Q: The target is a cyclophilin-like domain-containing protein from Alphaproteobacteria, possibly one domain of it: MAQDRILISSEWGNVTAELADNAAVDALVRMLPITIGMRDHLRQEKTGNLPEALPEAPRQRDFSAGTLGLWGSDDFVIYYRSGRVPQPGIVILGTVTGDDSIFDCPGSIAVQLQRVR

The starting binder is a nanobody: QVQLQESGGGLVQAGGSLRLSCAASGYTVSDNSNGWYRQAPGKEREFVAAIRLDGSTVYADSVKGRFTISRDNAKNTVYLQMNSLKPEDTAVYYCAALVYDGDTPKFYWGQGTQVTVSS

Backbone model:
């Protein structure tokens, strides 16, 4: 079946991601395109706030490098290293296809999220 | 509320060792991610090391093999063992924590402890 994909664009480069199939992703896609500022947490992730909260979807605690996650209702996270979060976990929004290592660096960056075919 | 207090800094000769401590309160160290950053005069704060909830560790390339991050869950304390110190390690060292609570993960800093490495 068709699965939505997004382009994540930044001054450091661009990557694509395949989106998961859940209610949070459906709502995310409806707000695209968006630009968000992202900051680095402990050299594990880039994180930034979405303009609107997303609806609940199933959560899990473990993730692989390349995961797009949602903490709480509006913290969009690009995990560039595998790891684990405390309860209640994250909603899996998708997975980067390609080189997620462009985000494996210090500092903040603005990213644009947009739907691609 | 969350507080982080560093100790163990000081003056040391090049090649020497120091152990920094970060006493944490207001959250459980073993249930969250913790790390160390440093800031030399006139420079931006830079990442040094992190230990994550699952116990895995990450190091900046400039300290890998010389520094070791660890934690003592009974004391709710994070450590940075610094060996083979170089003058370029001179900086204020800050404890940091990423605490997942409520709807937003929150990032906390300590006050910093000075490390000075003489040549």
């Amino acid at each position: 079946m068709a699965q939505d994909r997004i382009l994540i664009s930044s001054e450091w480069g661009n990557v694509t991601a395949e989106l998961a199939d859940n209610a949070a992703v459906d709502a995310l896609v409806r707000m695209l395109p968006i630009t968000i500022g992202m900051r680095d947490h402990l050299r594990q992730e880039k994180t930034g706030n979405l303009p609107e909260a997303l609806p609940e979807a199933p959560r899990q605690r473990d993730f692989s490098a390349g995961t797009l996650g949602l903490w709480g209702s509006d913290d969009f996270v690009i995990y560039y290293r595998s790891g684990r979060v405390p309860q209640p976990g994250i909603v899996i929004l998708g997975t980067v296809t390609g080189d997620d290592s462009i985000f494996d660096c210090p500092g903040s960056i603005a990213v644009q999220l947009q739907r691609v075919r | 509320q969350v507080q982080l207090q560093e100790s163990g800094g000081g003056l040391v000769q090049a090649g020497g060792s120091l152990r920094l401590s970060c006493a944490a309160s207001g959250y459980t160290v073993s249930d969250n991610s913790n790390g160390w950053y440093r800031q030399a005069p006139g420079k931006e704060r830079e990442f040094v090391a992190a230990i994550r909830l699952d116990g895995s560790t990450v190091y900046a390339d400039s300290v890998k093999g010389r520094f070791t991050i660890s934690r003592d869950n009974a004391k709710n304390t994070v450590y940075l063992q610094m060996n083979s110190l170089k003058p370029e390690d001179t900086a204020v060292y800050y404890c940091a924590a990423l605490v997942y609570d409520g709807d937003t993960p929150k990032f906390y800093w300590g006050q910093g402890t000075q490390v000075t490495v003489s040549s």

Where do they meet?

A: The site spans several strands and loops. Target Leu42 nestles among binder Tyr37, Phe47, Ala50 and Phe107. The binder's CDR2 loop faces target Arg43, Gln44 and the stretch from Arg81 to Pro86, while CDR3 reaches target His41, Trp71, Val85 and Pro86. Numbering runs sequentially along each chain, without an antibody scheme. All structures and binding effects here are computed, so experiments might show something different.

Q: In the first round, could you check whether D31M/Y100E gives the target a stronger partner than the starting sequence?

A: No, a far weaker one is predicted, with no reliable binding arrangement. Binder Asp31 only grazes target Pro86, whereas Tyr100 rests against target Trp71, Val85 and Pro86. A carboxylate plausibly suits that nonpolar patch poorly, though the two substitutions cannot be separated. The start remains the parent sequence, the one we build on.

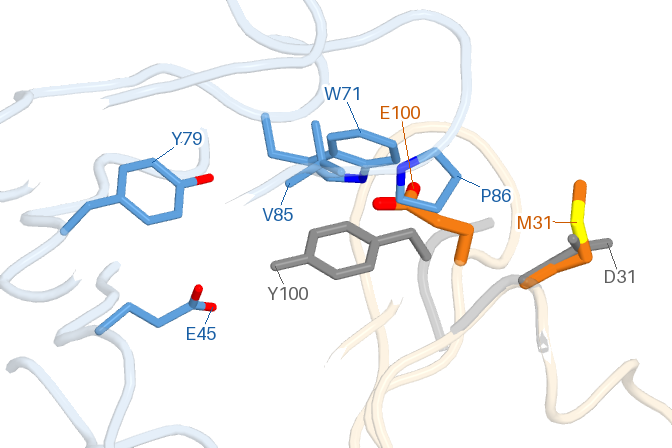
D31M/Y100E is laid onto the parent's pose near target Trp71, Val85 and Pro86, with old side chains gray, new ones orange and target residues blue. Here and below, any dashes link polar atoms that lie close in one sampled model; the text goes by what most predictions agree on, which may be fewer bonds.

Q: Does N34I/D54F weaken or strengthen the binder's grip?

A: It greatly weakens the predicted grip, so neither is kept. In the parent sequence, Asn34 brushes target Leu42 and Asp54 brushes target Gly83. The variant cannot be placed with confidence. Larger nonpolar side chains may fit badly here, but such faint contacts do not explain the loss.

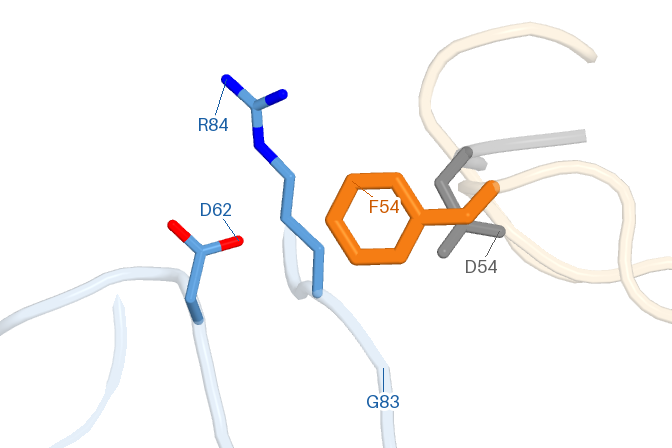
D54F is shown with target Asp62, Gly83 and Arg84.

Q: Does N32D/A50K give better affinity than the parent sequence has?

A: No, much poorer predicted affinity, and the pair is dropped. Binder Asn32 has no consistent contact, but Ala50 sits against target Leu42. A long, charged lysine could crowd that leucine's nonpolar surroundings. This is only an inference, since two residues change and no dependable complex emerges.

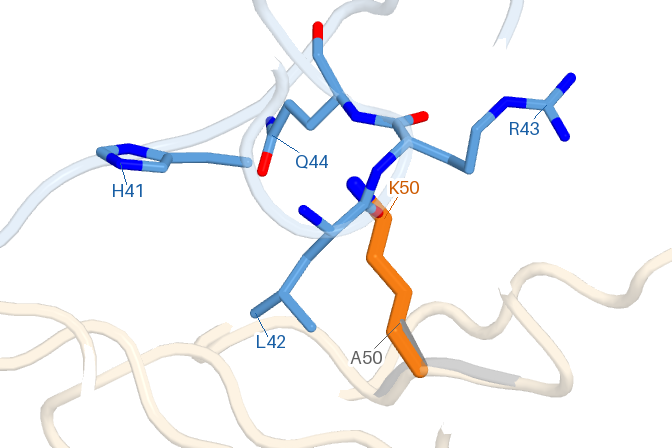
A50K is laid onto the parent's pose beside target His41, Leu42, Arg43 and Gln44.

Q: Is V58N an improvement for binding?

A: Yes, a large predicted improvement, and it becomes the parent sequence. Binder Val58 in CDR2 simply leans on target Arg81. Asparagine keeps that contact and adds a hydrogen bond to the backbone of target Arg43, which valine's side chain cannot make. Binder Arg52 also no longer lies close to the like-charged target Arg81. Either effect may contribute.

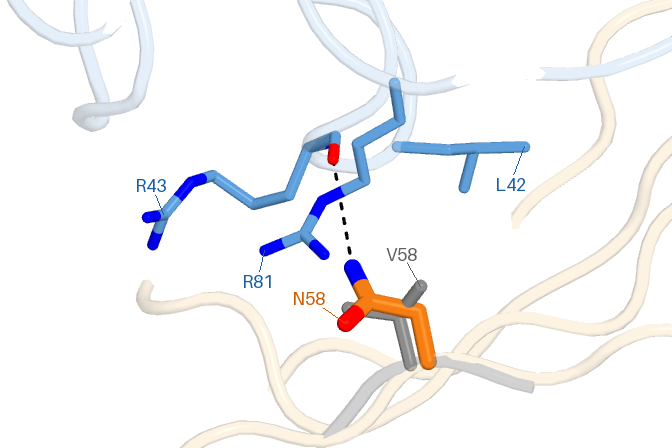
V58N is shown with target Leu42, Arg43 and Arg81.

Q: Could you check whether A50T/D103N makes a stronger partner?

A: No, it makes a far weaker one in the model, and the parent sequence stays. Binder Thr50 hardly reaches target Leu42, where alanine fits closely, and binder Asn58 loses its bond to target Arg43. In CDR3, Asp103 lies against target Gly72, while Asn103 only skims that area. Both variants that enlarge position 50 fare badly, suggesting limited room, although neither isolates it.

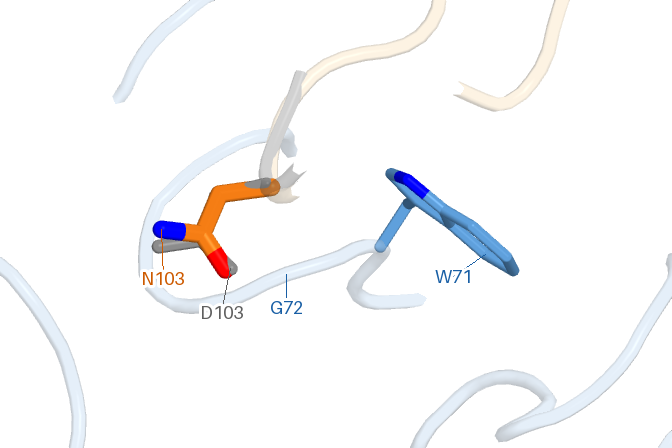
D103N is shown with target Trp71 and Gly72.

Q: Can you tell me whether L53I weakens or strengthens the grip?

A: Neither, the predicted grip is essentially unchanged. Leucine and isoleucine at this CDR2 position both lie against target Arg84, Val85 and Pro86, so the surface seems indifferent to where the nonpolar side chain branches. Binder Leu53 stays.

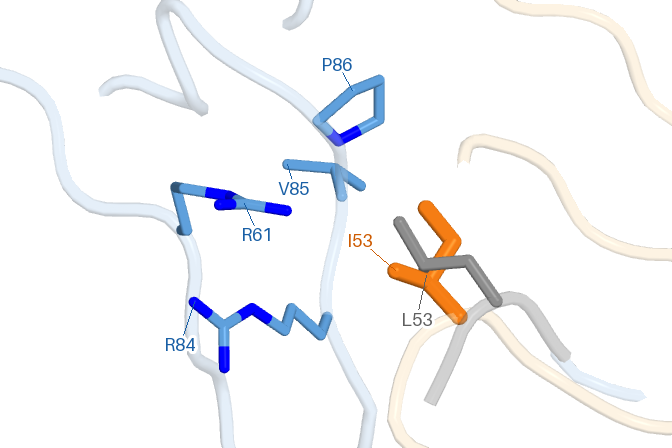
L53I is shown with target Arg84, Val85 and Pro86.

Q: Does L98Q give the binder better affinity?

A: No, poorer affinity is predicted, so Leu98 is retained. This CDR3 leucine rests on target His41. Glutamine keeps that contact and adds hydrogen bonds to target His41 and Glu45. An amide gives up bonds to water when it enters an interface, and the new bonds may not repay that cost.

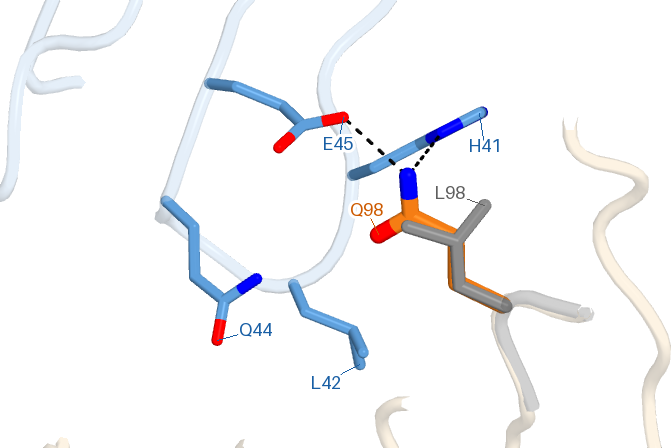
L98Q is shown with target His41, Leu42 and Glu45.

Q: Is R52I/N58T an improvement over the parent sequence?

A: No, it is a predicted step backward and is set aside. Binder Ile52 still contacts target Gln44 but lacks arginine's hydrogen bond to the backbone of target Ser82. Binder Thr58 loses asparagine's bond to target Arg43 and only grazes that residue and Arg81. Either loss could matter, and this round cannot divide the blame.

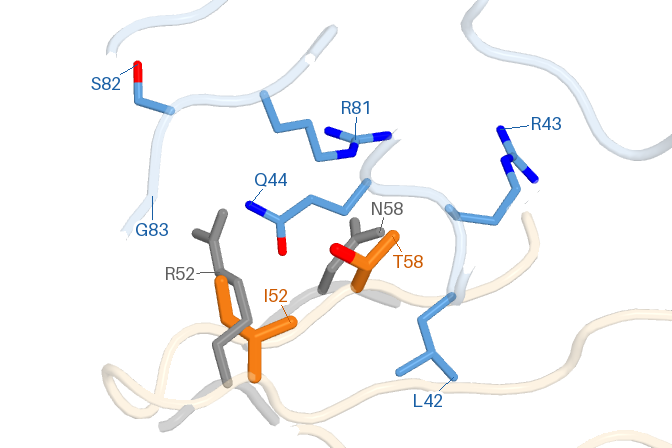
R52I/N58T is shown with target Arg43, Gln44, Arg81 and Ser82.

Q: Would you check whether L53Q gives the target a stronger partner?

A: No, a much weaker one is predicted, and it is not kept. Binder Leu53 covers target Arg84, Val85 and Pro86. Glutamine contacts Arg84 and bonds to its backbone but abandons the other two. Binder Arg52 also loses its bond to target Ser82 and sits near target Arg81 again. Nonpolar coverage appears to be worth more here than a hydrogen bond.

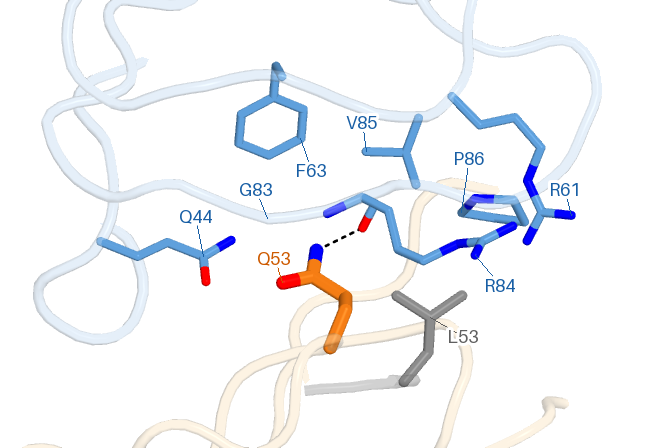
L53Q is shown with target Gly83, Arg84, Val85 and Pro86.

Q: Does L53F/P105R loosen or tighten the grip?

A: It greatly tightens the predicted grip, and both substitutions enter the parent sequence. Binder Phe53 covers the same residues as leucine. In CDR3, Pro105 touches target Trp71 and Asp75, whereas Arg105 forms salt bridges with target Glu45 and Asp75, hydrogen-bonds to target Thr47 and still lies against Trp71. Binder Arg52 also swaps its backbone partner from target Ser82 to Leu42 and Arg43, though it nears Arg81. The charge pairing looks the likelier cause, but this round alone cannot establish that.

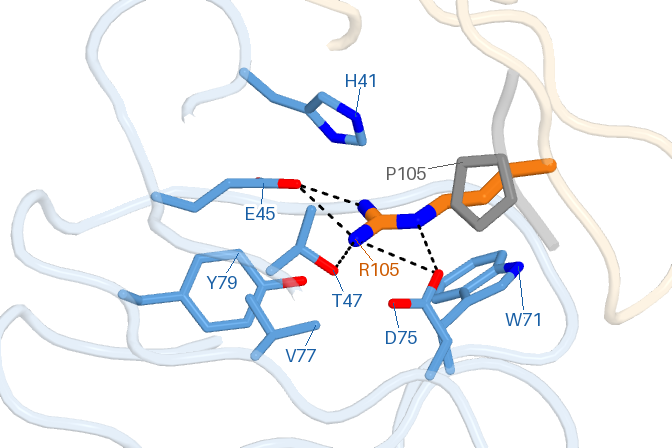
P105R is shown with target Glu45, Thr47, Trp71 and Asp75.

Q: Does D103E bring better affinity?

A: No, about equal predicted affinity, so Asp103 stays. Its backbone hydrogen-bonds to target Trp71 and Gly72, while its charge sits near the similarly negative target Glu56. Binder Glu103 loses both the bonds and that proximity, keeping only glancing contact. The effects may cancel, or both may be minor.

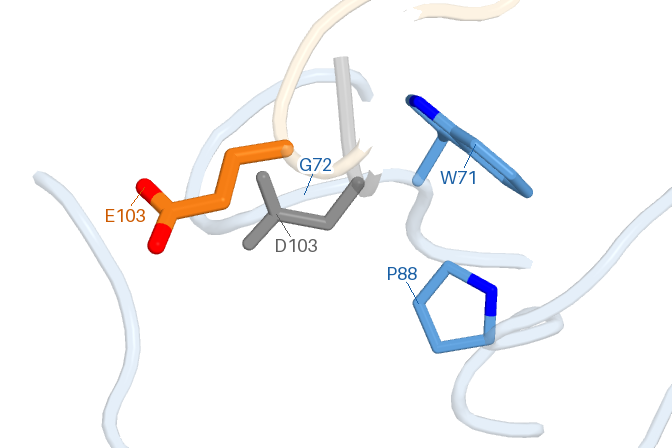
D103E is shown with target Trp71, Gly72 and Pro88.

Q: Is the reversal F53L an improvement?

A: No, it is predicted to be on par, and Phe53 stays. Both side chains cover target Arg84, Val85 and Pro86, and losing hydrogen bonds from binder Arg52 and Asp54 has no evident cost. Because this variant keeps Arg105 with leucine restored, it points to P105R as the source of the pair's gain.

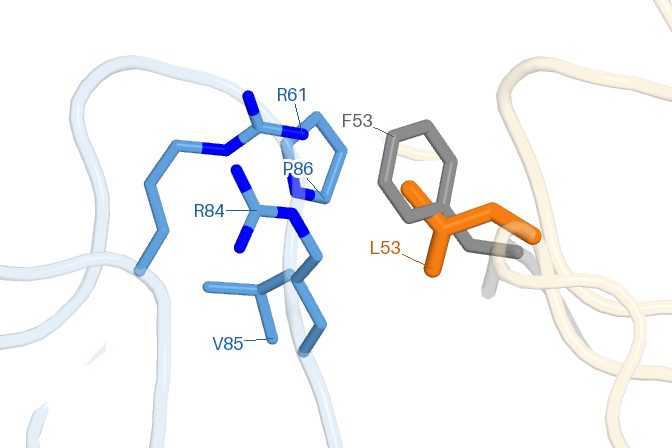
F53L is shown with target Arg84, Val85 and Pro86.

Q: Could you check whether R52S makes a stronger partner?

A: No, an equivalent one in the model, so the parent sequence stands. Binder Arg52 hydrogen-bonds to target Gln44 and the backbone of Leu42 and Arg43, but lies near the positive target Arg81. Serine merely brushes Gln44. Relief from repulsion may offset the lost bonds.

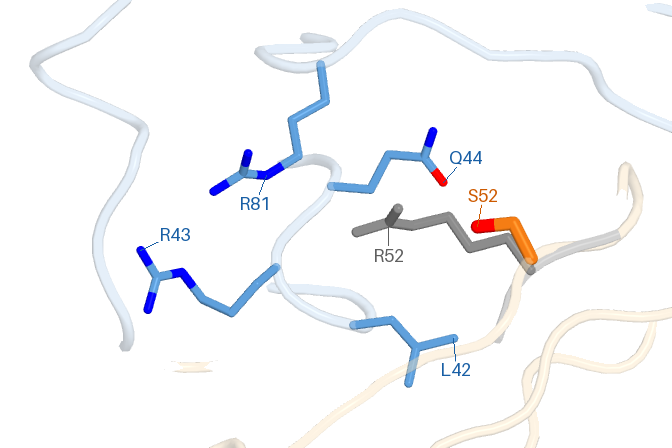
R52S is shown with target Leu42, Arg43, Gln44 and Arg81.

Q: Can you tell me whether G102N weakens or strengthens the grip?

A: Neither, the computed grip is much the same, and Gly102 stays. Glycine and asparagine both make only fleeting contact around target Trp71 and Pro88, suggesting that this CDR3 position is peripheral.

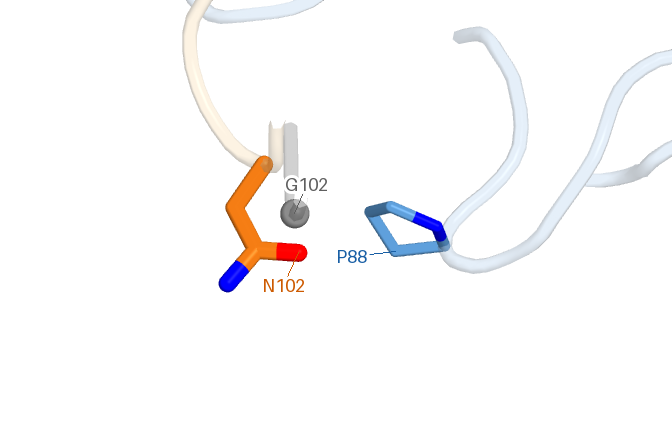
G102N is shown with target Pro88.

Q: Does R52Y give better affinity than the parent sequence has?

A: Yes, better predicted affinity, and it is carried forward. Like arginine, binder Tyr52 hydrogen-bonds to the backbone of target Leu42 and Arg43, and it fits against target Leu42, Gln44 and Arg81. The backbone of binder Thr57 gains a bond to target Arg81, while binder Asp54 loses one to target Arg84. Since serine also removes the charge without a gain, the benefit probably comes from removing it while still filling the space and bonding.

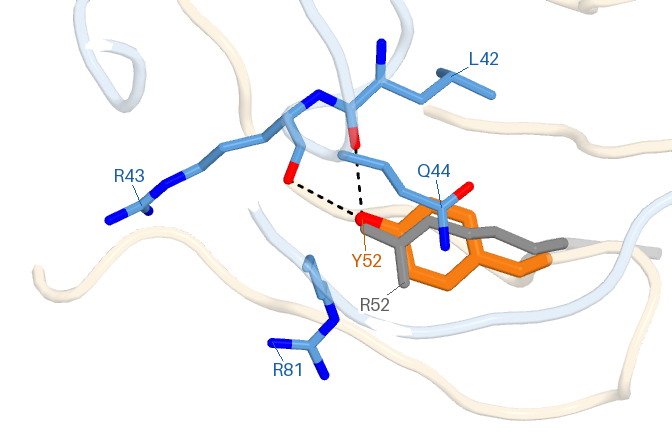
R52Y is shown with target Leu42, Arg43, Gln44 and Arg81.

Q: Is D101S/T104S an improvement for binding?

A: No, the prediction puts it on par, and it is not adopted. Binder position 101 has no lasting contact either way. Binder Ser104 lacks the backbone hydrogen bond that Thr104 makes to target Trp71, while the backbone of binder Tyr59 gains one to target Arg43, perhaps compensating.

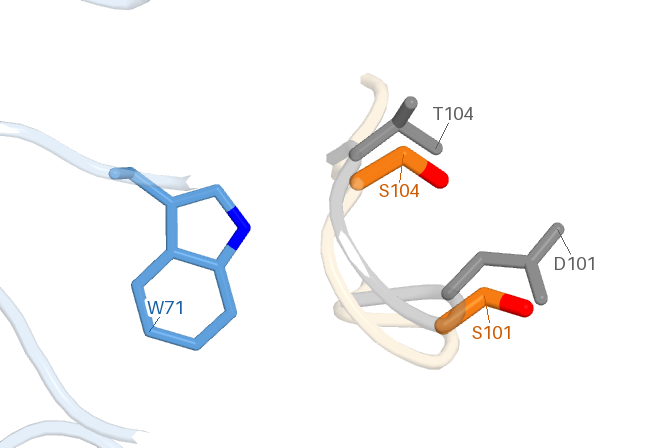
D101S/T104S is shown with target Trp71.

Q: Would you check whether Y100M gives the target a stronger partner?

A: No, an equivalent one is predicted, so Tyr100 stays. Methionine keeps contact with target Trp71 and Pro86 but not Val85. Nearby, binder Asp103 gains a backbone bond to target Gly72 as binder Thr104 loses its bond to target Trp71. A flexible nonpolar side chain can apparently stand in for the ring.

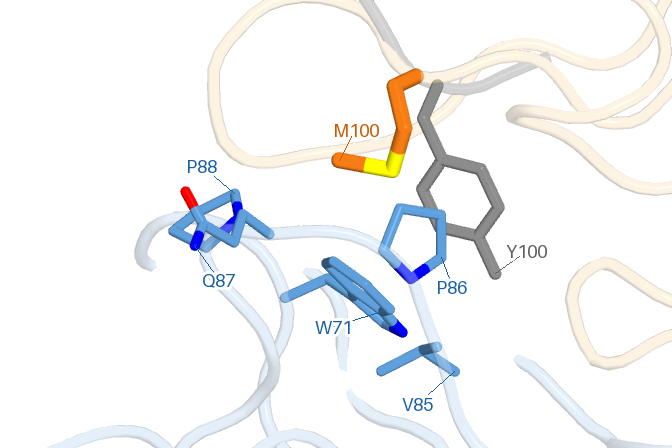
Y100M is shown with target Trp71, Val85 and Pro86.

Q: Which design ranks best overall?

A: The one carrying R52Y/L53F/V58N/P105R, which has a confidently modelled interface and is predicted to bind far better than the start: QVQLQESGGGLVQAGGSLRLSCAASGYTVSDNSNGWYRQAPGKEREFVAAIYFDGSTNYADSVKGRFTISRDNAKNTVYLQMNSLKPEDTAVYYCAALVYDGDTRKFYWGQGTQVTVSS

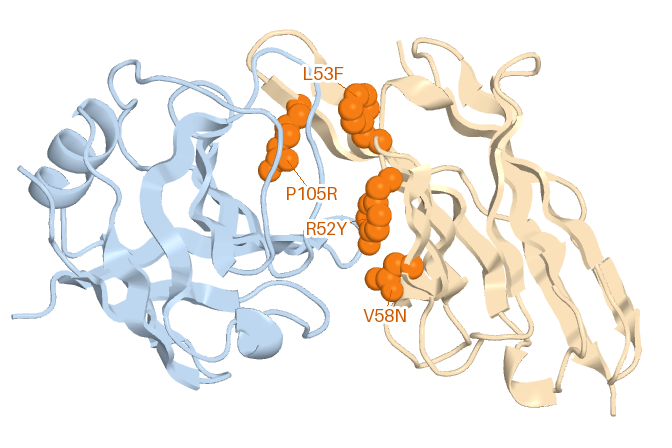
The final complex is shown with the target pale blue, the binder pale orange and the R52Y/L53F/V58N/P105R side chains as orange spheres.

Q: What does this target want from a binder?

A: The predictions favor a largely nonpolar cradle for target His41 and Leu42, built from binder Tyr37, Phe47, Leu98, Phe107 and a small Ala50. They favor hydrophobic cover around target Pro86, with leucine, isoleucine or phenylalanine at binder position 53 and tyrosine or methionine at 100.

The largest predicted gains come from binder Arg105, which pairs with target Glu45 and Asp75, and binder Asn58 beside target Arg81. Asn58's hydrogen bond is absent from the final model, so its role is less certain. Binder Tyr52 adds a neutral ring that bonds to the target backbone next to positive residues.

The predictions argue against glutamine at binder positions 53 and 98, even though it adds hydrogen bonds. More tentatively, since the evidence comes from paired substitutions, they also argue against enlarging Ala50, putting an acid at 100, or making 34 and 54 bulky and nonpolar together.